The target was small ribosomal subunit protein bS20 from Bdellovibrionota.

Target sequence: MANHKSSVKRAKQEKKRRMTNKTKTAASRTAVKALRAAVSKGDVAEARTLLVKAQSLLAKLAKSPAMKKQTASRKTSRLTKLVASINK

Starting nanobody (VHH), numbered sequentially along the chain: QVQLQESGGGLVQPGGSLRLSCAASGSIFPIEAMGWYRQVPGKERELVATITSGGTTHFADSARGRFTISRGNAKNTVYLQMNNLKPEDTAVYYCWSLGGDDDFGITWGQGTQVTVSS

Predicted complex (target, then binder):
């Protein structure tokens, strides 16, 4: 069914996919932490920039088994509310 | 679930001092940061000062050098010492808190009036 080249290609893709998911998880946590730091010092402009980055990373993570879409949506909504609170 | 109780506002002459206090109660979550915003009628709320649980502080330019912010040890209380007050410091001062962990809850106090007579 699969030949040797197909098996090697599949194994390589699976290893790359696992590394990408770990990197995406770490990146999303770092972005959220940076966003909370910006909020805690009242830096609205930085918080808005970091919100966009955090939302993008959460959306990417939700496309994988690492995070359910509902969880990503809930986190995104809470982060949006957080930034909106200091904007006023 | 968090409730913020502010105190220390009032009427003061230019050049005077006031100390605002804010105590958080009812919280079952750690409080990551607390601080003060102020609002003049018809304008947006603006930052005055914030302090994190780790002791890192941040001040608006208008407050830097005149105001200090501190946090009670193991207590969820924040203090704003306001010195050399000016008429432009007249505003409603709101205590603000940021919950920790994955709970991004923000709580605002009801506000305390600070009036610097001209």
């Amino acid at each position: 069914m699969a030949n040797h080249k197909s098996s090697v290609k599949r194994a390589k893709q699976e290893k790359k996919r696992r590394m990408t998911n770990k990197t995406k998880t770490a990146a999303s946590r770092t972005a959220v932490k940076a966003l909370r730091a910006a909020v805690s010092k009242g830096d609205v402009a930085e918080a808005r920039t970091l919100l966009v980055k955090a939302q993008s990373l959460l959306a990417k993570l939700a496309k994988s088994p690492a995070m359910k879409k509902q969880t990503a949506s809930r986190k995104t909504s809470r982060l949006t509310k957080l930034v909106a609170s200091i904007n006023k | 679930q968090v409730q913020l109780q502010e105190s220390g506002g009032g009427l003061v002459q230019p050049g005077g001092s006031l100390r605002l206090s804010c105590a958080a109660s009812g919280s079952i979550f750690p409080i990551e940061a607390m601080g003060w915003y102020r609002q003049v009628p018809g304008k947006e709320r603006e930052l005055v000062a914030t302090i994190t649980s780790g002791g890192t502080t941040h001040f608006a330019d208008s407050a830097r050098g005149r105001f200090t912010i501190s946090r009670g040890n193991a207590k969820n209380t924040v203090y704003l010492q306001m010195n050399n007050l000016k008429p432009e410091d007249t505003a409603v001062y709101y205590c603000w808190s940021l919950g920790g962990d994955d709970d991004f809850g923000i709580t605002w106090g009801q506000g305390t009036q600070v009036t610097v007579s001209s």

All structures and outcomes here came from computed predictions, not from measurements.

The first design made D103E in CDR3 of the starting nanobody, where D103 had no steady target contact. With it swapped in, the binder ended up weaker in prediction. No reliable pose emerged to explain why, and the starting sequence remained the template, the best design so far.

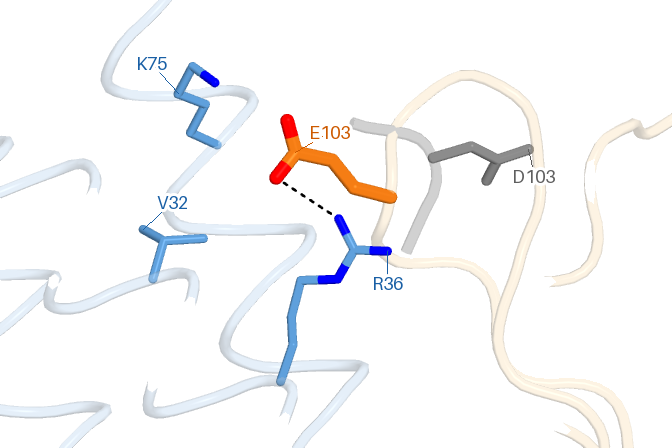
D103E with target V32, R36 and K75, showing the old side chain in gray, the new one in orange and target residues in blue. Throughout, dashed lines are the polar contacts of just the one model drawn; a bond that most other predictions lack is treated as absent in the text.

E32Y/G99K/F104A changed three residues around target R36: E32 in CDR1 formed a salt bridge with it, while in CDR3 the G99 backbone hydrogen-bonded to it and F104 grazed it. This variant was predicted to engage the target about as strongly as the template, which was kept. Y32 rested against target R36 and A37, K99 retained the backbone bond, and A104 made only light contact. The new packing may have offset the lost salt bridge.

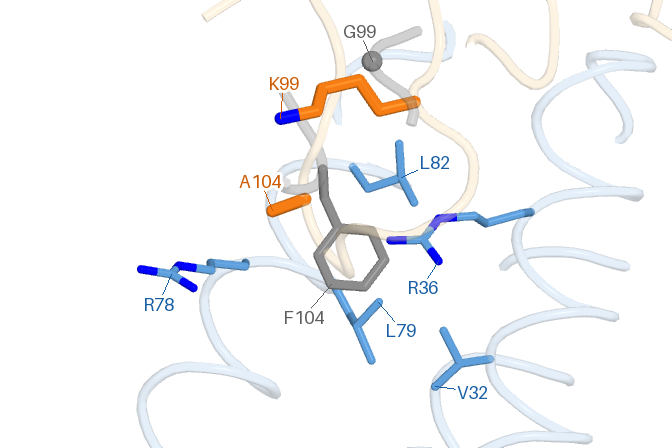
F104A/G99K with target V32, R36, R78, L79 and L82.

T50L/L98V/G99L replaced CDR2's T50, which hydrogen-bonded to the backbone of target S40, and CDR3's L98, which brushed target R36, S40 and L82, along with G99. The prediction flagged a large affinity loss. No dependable pose was found. Leucine lacks threonine's hydroxyl, a plausible cost, though the three effects could not be separated.

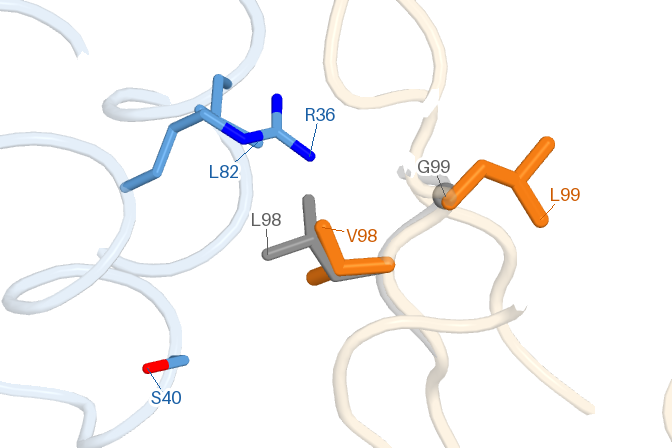
L98V/G99L laid onto the template's pose, with target R36, S40 and L82.

T52S/L98Y/G100Y altered three light contacts: L98, CDR2's T52 beside target S40, and CDR3's G100 beside target R36. Against the template, predicted affinity was far lower. The binder could not be placed confidently; two added aromatic rings may have crowded the loop.

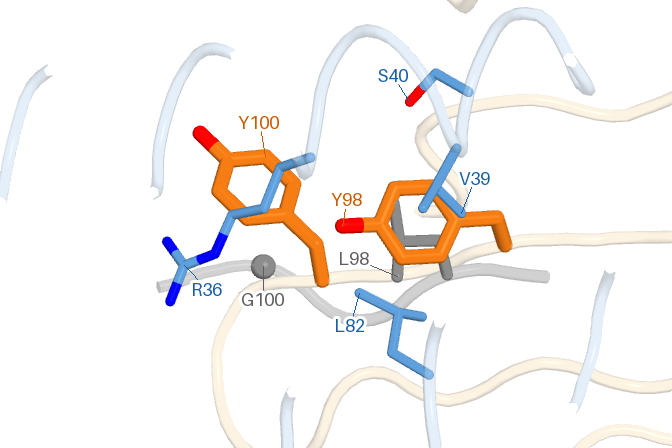
L98Y/G100Y with target R36, V39, S40 and L82.

L98K/G99P/D103S stayed within CDR3, changing the lightly touching L98, the backbone-bonded G99 and the unengaged D103. The substitutions made the nanobody bind far worse in the model. Without a trustworthy pose the cause was uncertain, but a charge near hydrophobic target L82 was one candidate.

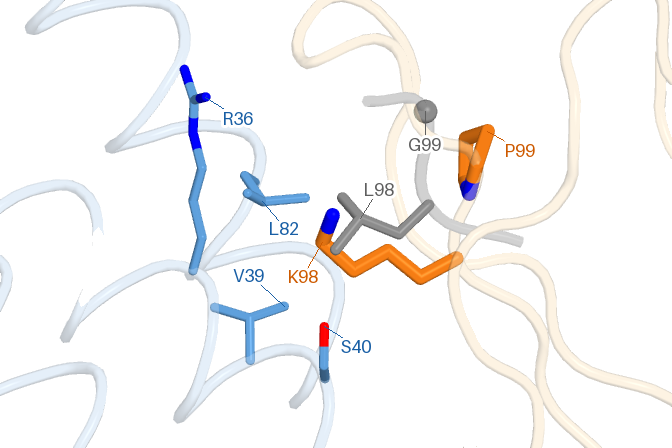
L98K/G99P with target R36, V39, S40 and L82.

H58Y/D102E/I106A changed CDR2's H58, which lay against target K41, and two CDR3 residues: D102, salt-bridged to target K75, and I106, nestled against target L82 and S85. With these swapped in, the binder ended up stronger in prediction and became the template. Y58 and E102 kept the same partners, while A106 hardly reached the target. Binder L98 now packed against target L82 and binder W108 against target S85, although binder W96 left target S40. The smaller alanine may have let its neighbours settle closer, but it was not tested alone.

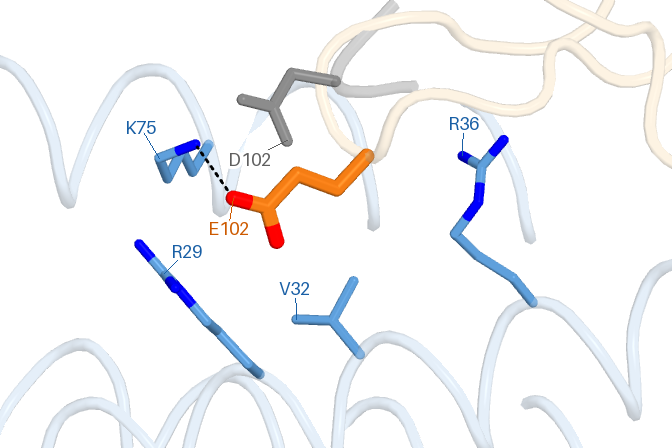
D102E with target R29, V32, R36 and K75.

Y58H/E102D/A106P restored the original residues facing target K41 and K75 and put proline where A106 skimmed target L82 and S85. This variant was predicted to engage the target far less strongly than the template. It gave no reliable pose. Proline, its only difference from the starting sequence, may have distorted the base of CDR3.

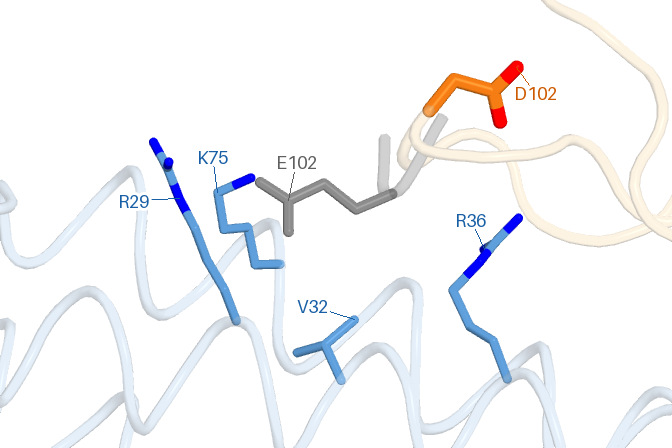
E102D laid onto the template's pose, with target R29, V32, R36 and K75.

D103T removed a CDR3 carboxylate that, in this template, formed salt bridges with target K75 and R78. The prediction flagged no clear affinity change, and the template stayed. T103 only grazed target R78, and binder E102, Y37 and F104 lost contacts with target K75, I86 and R36, respectively. New packing of F104 against target R78 and L79 may have compensated.

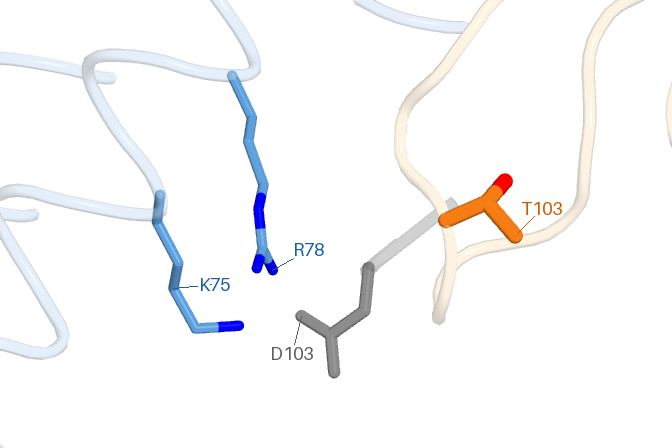
D103T with target K75 and R78.

Y58F/E102L/A106L added hydrophobicity where Y58 met target K41, E102 paired with target K75, and A106 brushed target L82 and S85. Predicted affinity was far below the template's. No confident placement resulted. Losing an acid beside a basic surface could have contributed, though the other substitutions were not ruled out.

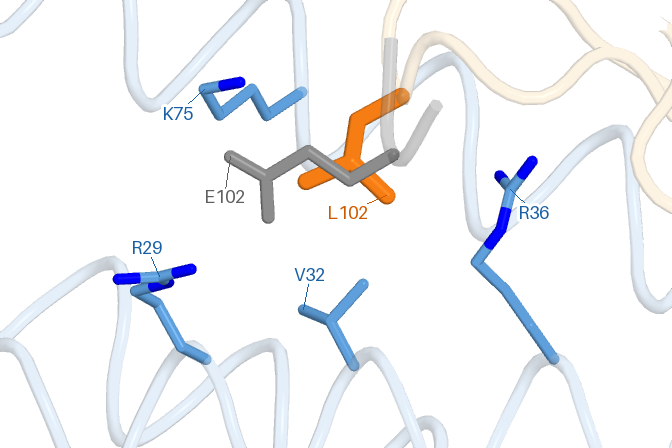
E102L with target R29, V32, R36 and K75.

T56S/G100S/D103N changed CDR2's T56, which had no steady contact, G100 at the edge of target R36, and the doubly salt-bridged D103. The nanobody was modelled to bind much as before, so the template was retained. N103 hydrogen-bonded to target R78, the serines added nothing, and other contacts were both gained and lost. As with D103T, the charge at binder position 103 appeared dispensable.

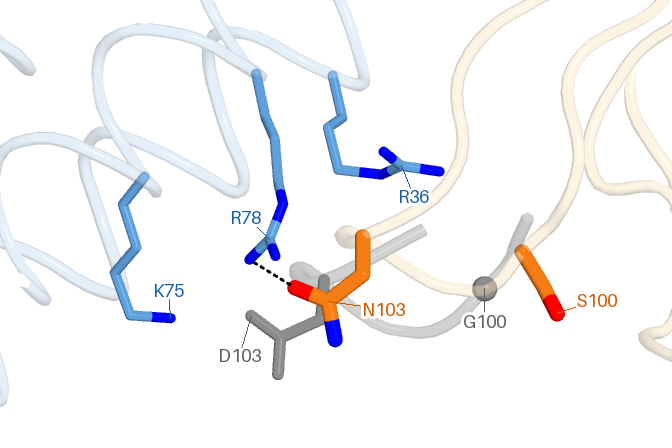
D103N/G100S with target R36, K75 and R78.

A33G/L98N/F104W replaced CDR1's A33, which sat against target S40, and two CDR3 residues: L98, packed against target R36 and L82, and F104, backbone-bonded to R36. With these swapped in, the binder ended up far weaker in prediction. The pose was unresolved, but glycine and asparagine would both have offered less nonpolar surface for packing.

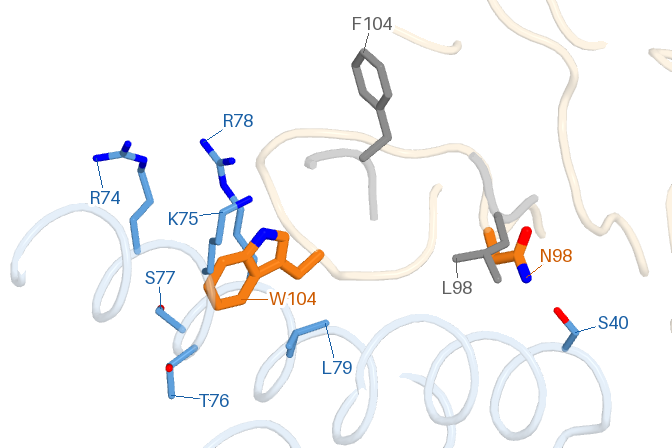
F104W/L98N laid onto the template's pose, with target S40 and R74 through L79.

A33S/T50I/E102T altered two partners of target S40, A33 and T50, plus the E102 salt bridge to target K75. This variant was expected to engage the target far less strongly than the template. It had no dependable pose. Like T50L, T50I removed a hydrogen-bonding hydroxyl, suggesting a role for that group, though neither was tested alone.

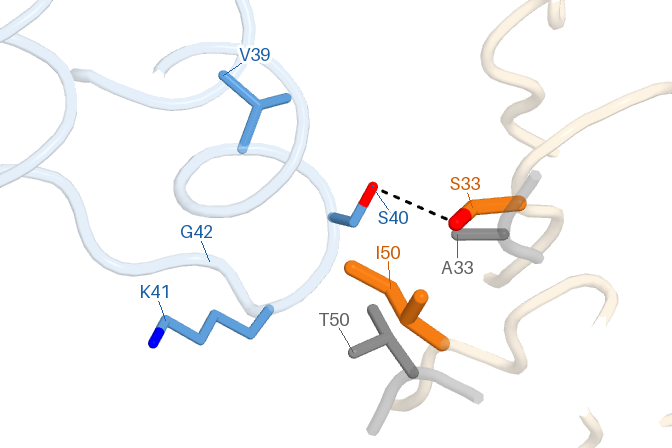
T50I/A33S with target V39, S40, K41 and G42.

W96I/L98Y/F104E changed CDR3 where W96 leaned on target V39, L98 met target R36 and L82, and the F104 backbone bonded to R36. The prediction flagged a large drop in affinity. The binder could not be positioned reliably, perhaps because reshaping three hydrophobic residues disrupted the loop's packing.

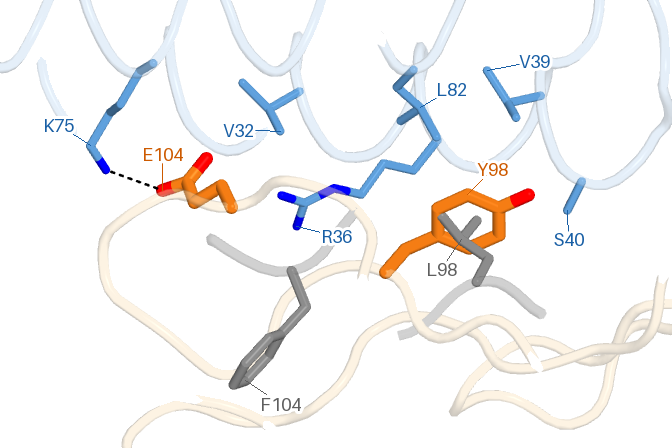
L98Y/F104E with target V32, R36, V39, S40, K75 and L82.

Y58A/D101T/F104W removed the CDR2 ring lying on target K41 and changed two CDR3 residues whose backbones bonded to target R36. Relative to the template, computed affinity was lower. No reliable pose identified the cause, though lost packing against K41 was plausible.

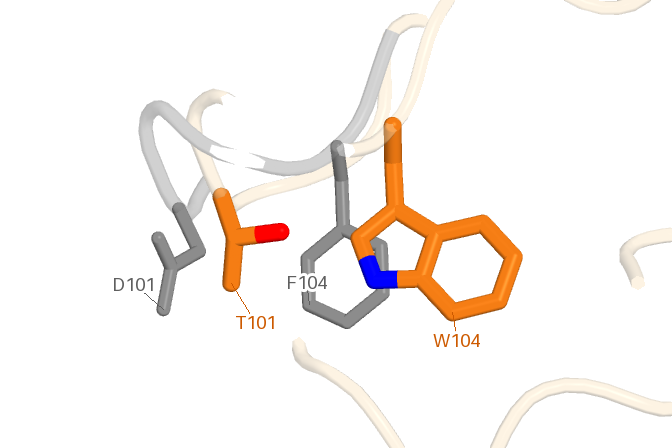
F104W/D101T, with no target residue near enough to draw.

L98H changed only the CDR3 leucine packed against target R36 and L82. It made the nanobody bind worse in the model. H98 kept both partners, but binder R45, G99 and E102 lost their polar links to target K88, R36 and K75, respectively, while other contacts formed. The site seemed to prefer an aliphatic side chain to a polar ring, consistent with the losses in every earlier design that replaced L98.

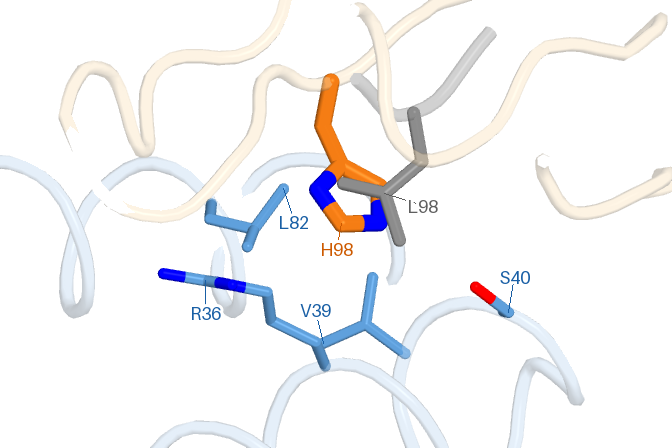
L98H with target R36, V39, S40 and L82.

G99P/G100S/D103E replaced two CDR3 glycines, one backbone-bonded to target R36 and one grazing it, and lengthened the acid bridging target K75 and R78. With these swapped in, the binder ended up stronger in prediction and became the template. P99 and S100 preserved the glycines' contacts, and E103 paired with target R78. Binder E102 moved from target K75 to R36, and binder E32 gained a hydrogen bond to target S40. A stiffer loop may have helped. D103E alone had hurt the starting sequence and G99P had appeared in a far worse design, so context evidently mattered.

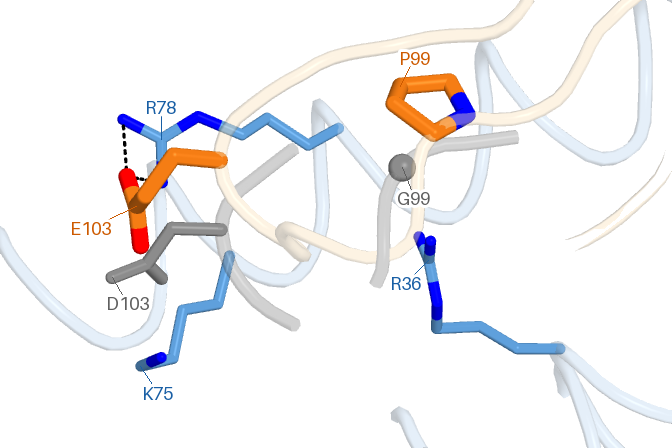
D103E/G99P with target R36, K75 and R78.

A33S/S100D/E103S changed A33 against target S40, S100 beside target R36, and the E103 salt bridge to target R78. This variant was predicted to engage the target less strongly than the template. S33 hydrogen-bonded to target S40, D100 found no steady partner, and S103 held target R78 through a backbone bond. Binder E32 lost its bond to S40, while binder W96 and L98 lost packing on target I86 and L82. The new bonds probably did not repay those losses.

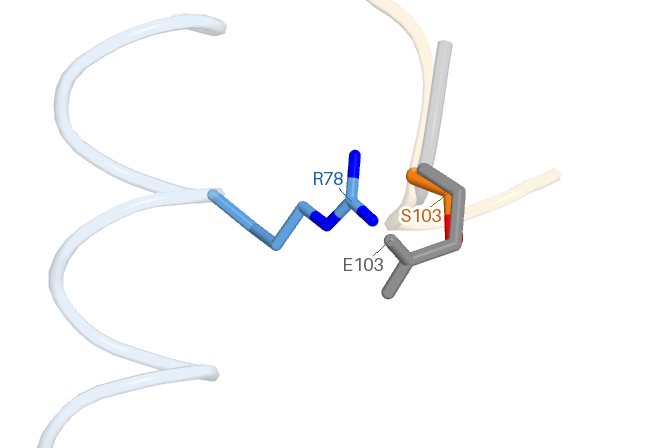
E103S with target R78, the old binder laid onto the new pose.

E32Q neutralized the CDR1 residue that salt-bridged target R36 and hydrogen-bonded to target S40. The prediction flagged an affinity gain, and this design became the template. Q32 kept only the S40 bond, so the contacts did not explain the gain. A neutral amide may have been cheaper to shield from water than a carboxylate.

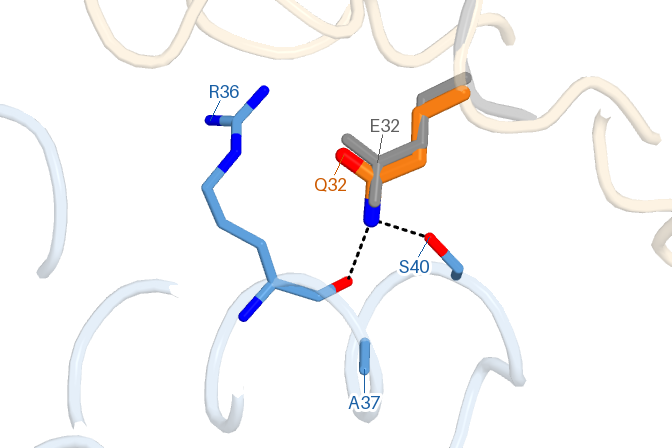
E32Q with target R36, A37 and S40.

Y58F/D101E/E103Y changed Y58 on target K41, D101 with its backbone bond to target R36, and E103, which by then bridged target R74, K75 and R78. Predicted affinity was higher than the template's, and all three were kept. F58 and E101 preserved the earlier contacts, while Y103 packed against target V32, K75 and L79. Binder E102 gained a salt bridge to target R29 and packing on target V32, and exchanged its packing on R36 for a backbone bond. The tyrosine ring plausibly suited this partly nonpolar patch, although no variant isolated it.

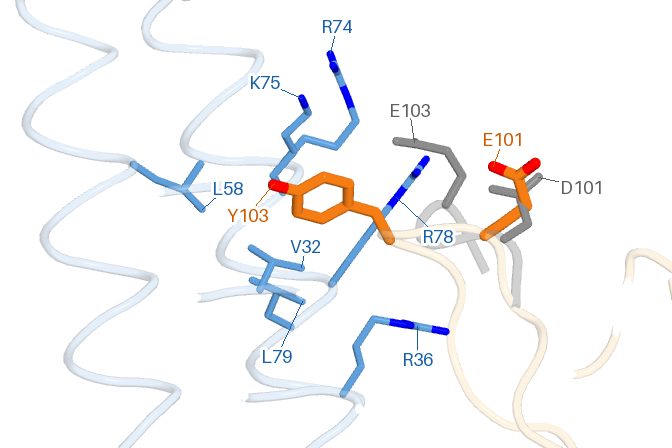
E103Y/D101E with target residues including V32, R36, K75, R78 and L79.

That design was the best overall, carrying E32Q/H58F/G99P/G100S/D101E/D102E/D103Y/I106A. It was predicted to bind far better than the starting nanobody, with a confidently modelled interface.

Final sequence: QVQLQESGGGLVQPGGSLRLSCAASGSIFPIQAMGWYRQVPGKERELVATITSGGTTFFADSARGRFTISRGNAKNTVYLQMNNLKPEDTAVYYCWSLPSEEYFGATWGQGTQVTVSS

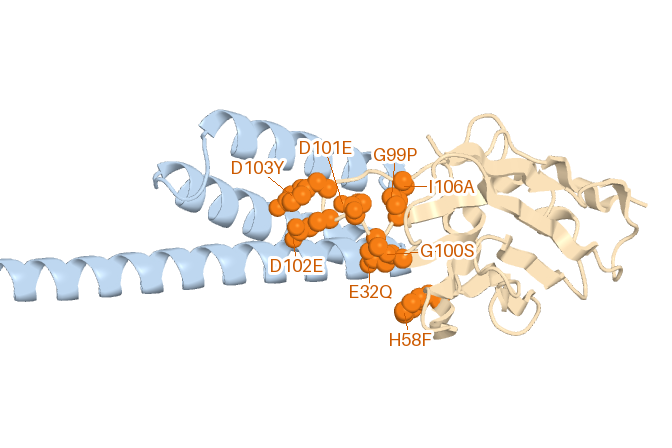
The final complex, with the target in pale blue, the binder in pale orange and side chains that differ from the start as orange spheres.

On this mostly helical site, the predictions favored a CDR3 that held target R36 through backbone hydrogen bonds from binder positions 99, 101, 102 and 104. Around those bonds they favored hydrophobic packing: binder W96 on target V39 and I86, L98 on target R36 and L82, and Y103 on target V32, K75 and L79. Proline at 99, a glutamate at 102 that ultimately reached target R29, and a small residue at 106 belonged to favorable combinations, though none was tested alone.

Outside CDR3, the favored binder surrounded target S40 with a neutral amide at 32, alanine at 33 and threonine at 50, and laid an aromatic ring at 58 against target K41. Framework Y37, E44 and L47 added packing on target I86, K88 and G42, respectively.

The predictions argued most consistently against replacing binder L98. Hydrophobic replacements for T50, uncharged residues at 102, tryptophan at 104, and proline or leucine at 106 also appeared only in losing designs, always alongside other substitutions. Although the target was rich in basic residues, salt bridges were not always worth keeping: the best design gave up those at binder positions 32 and 103.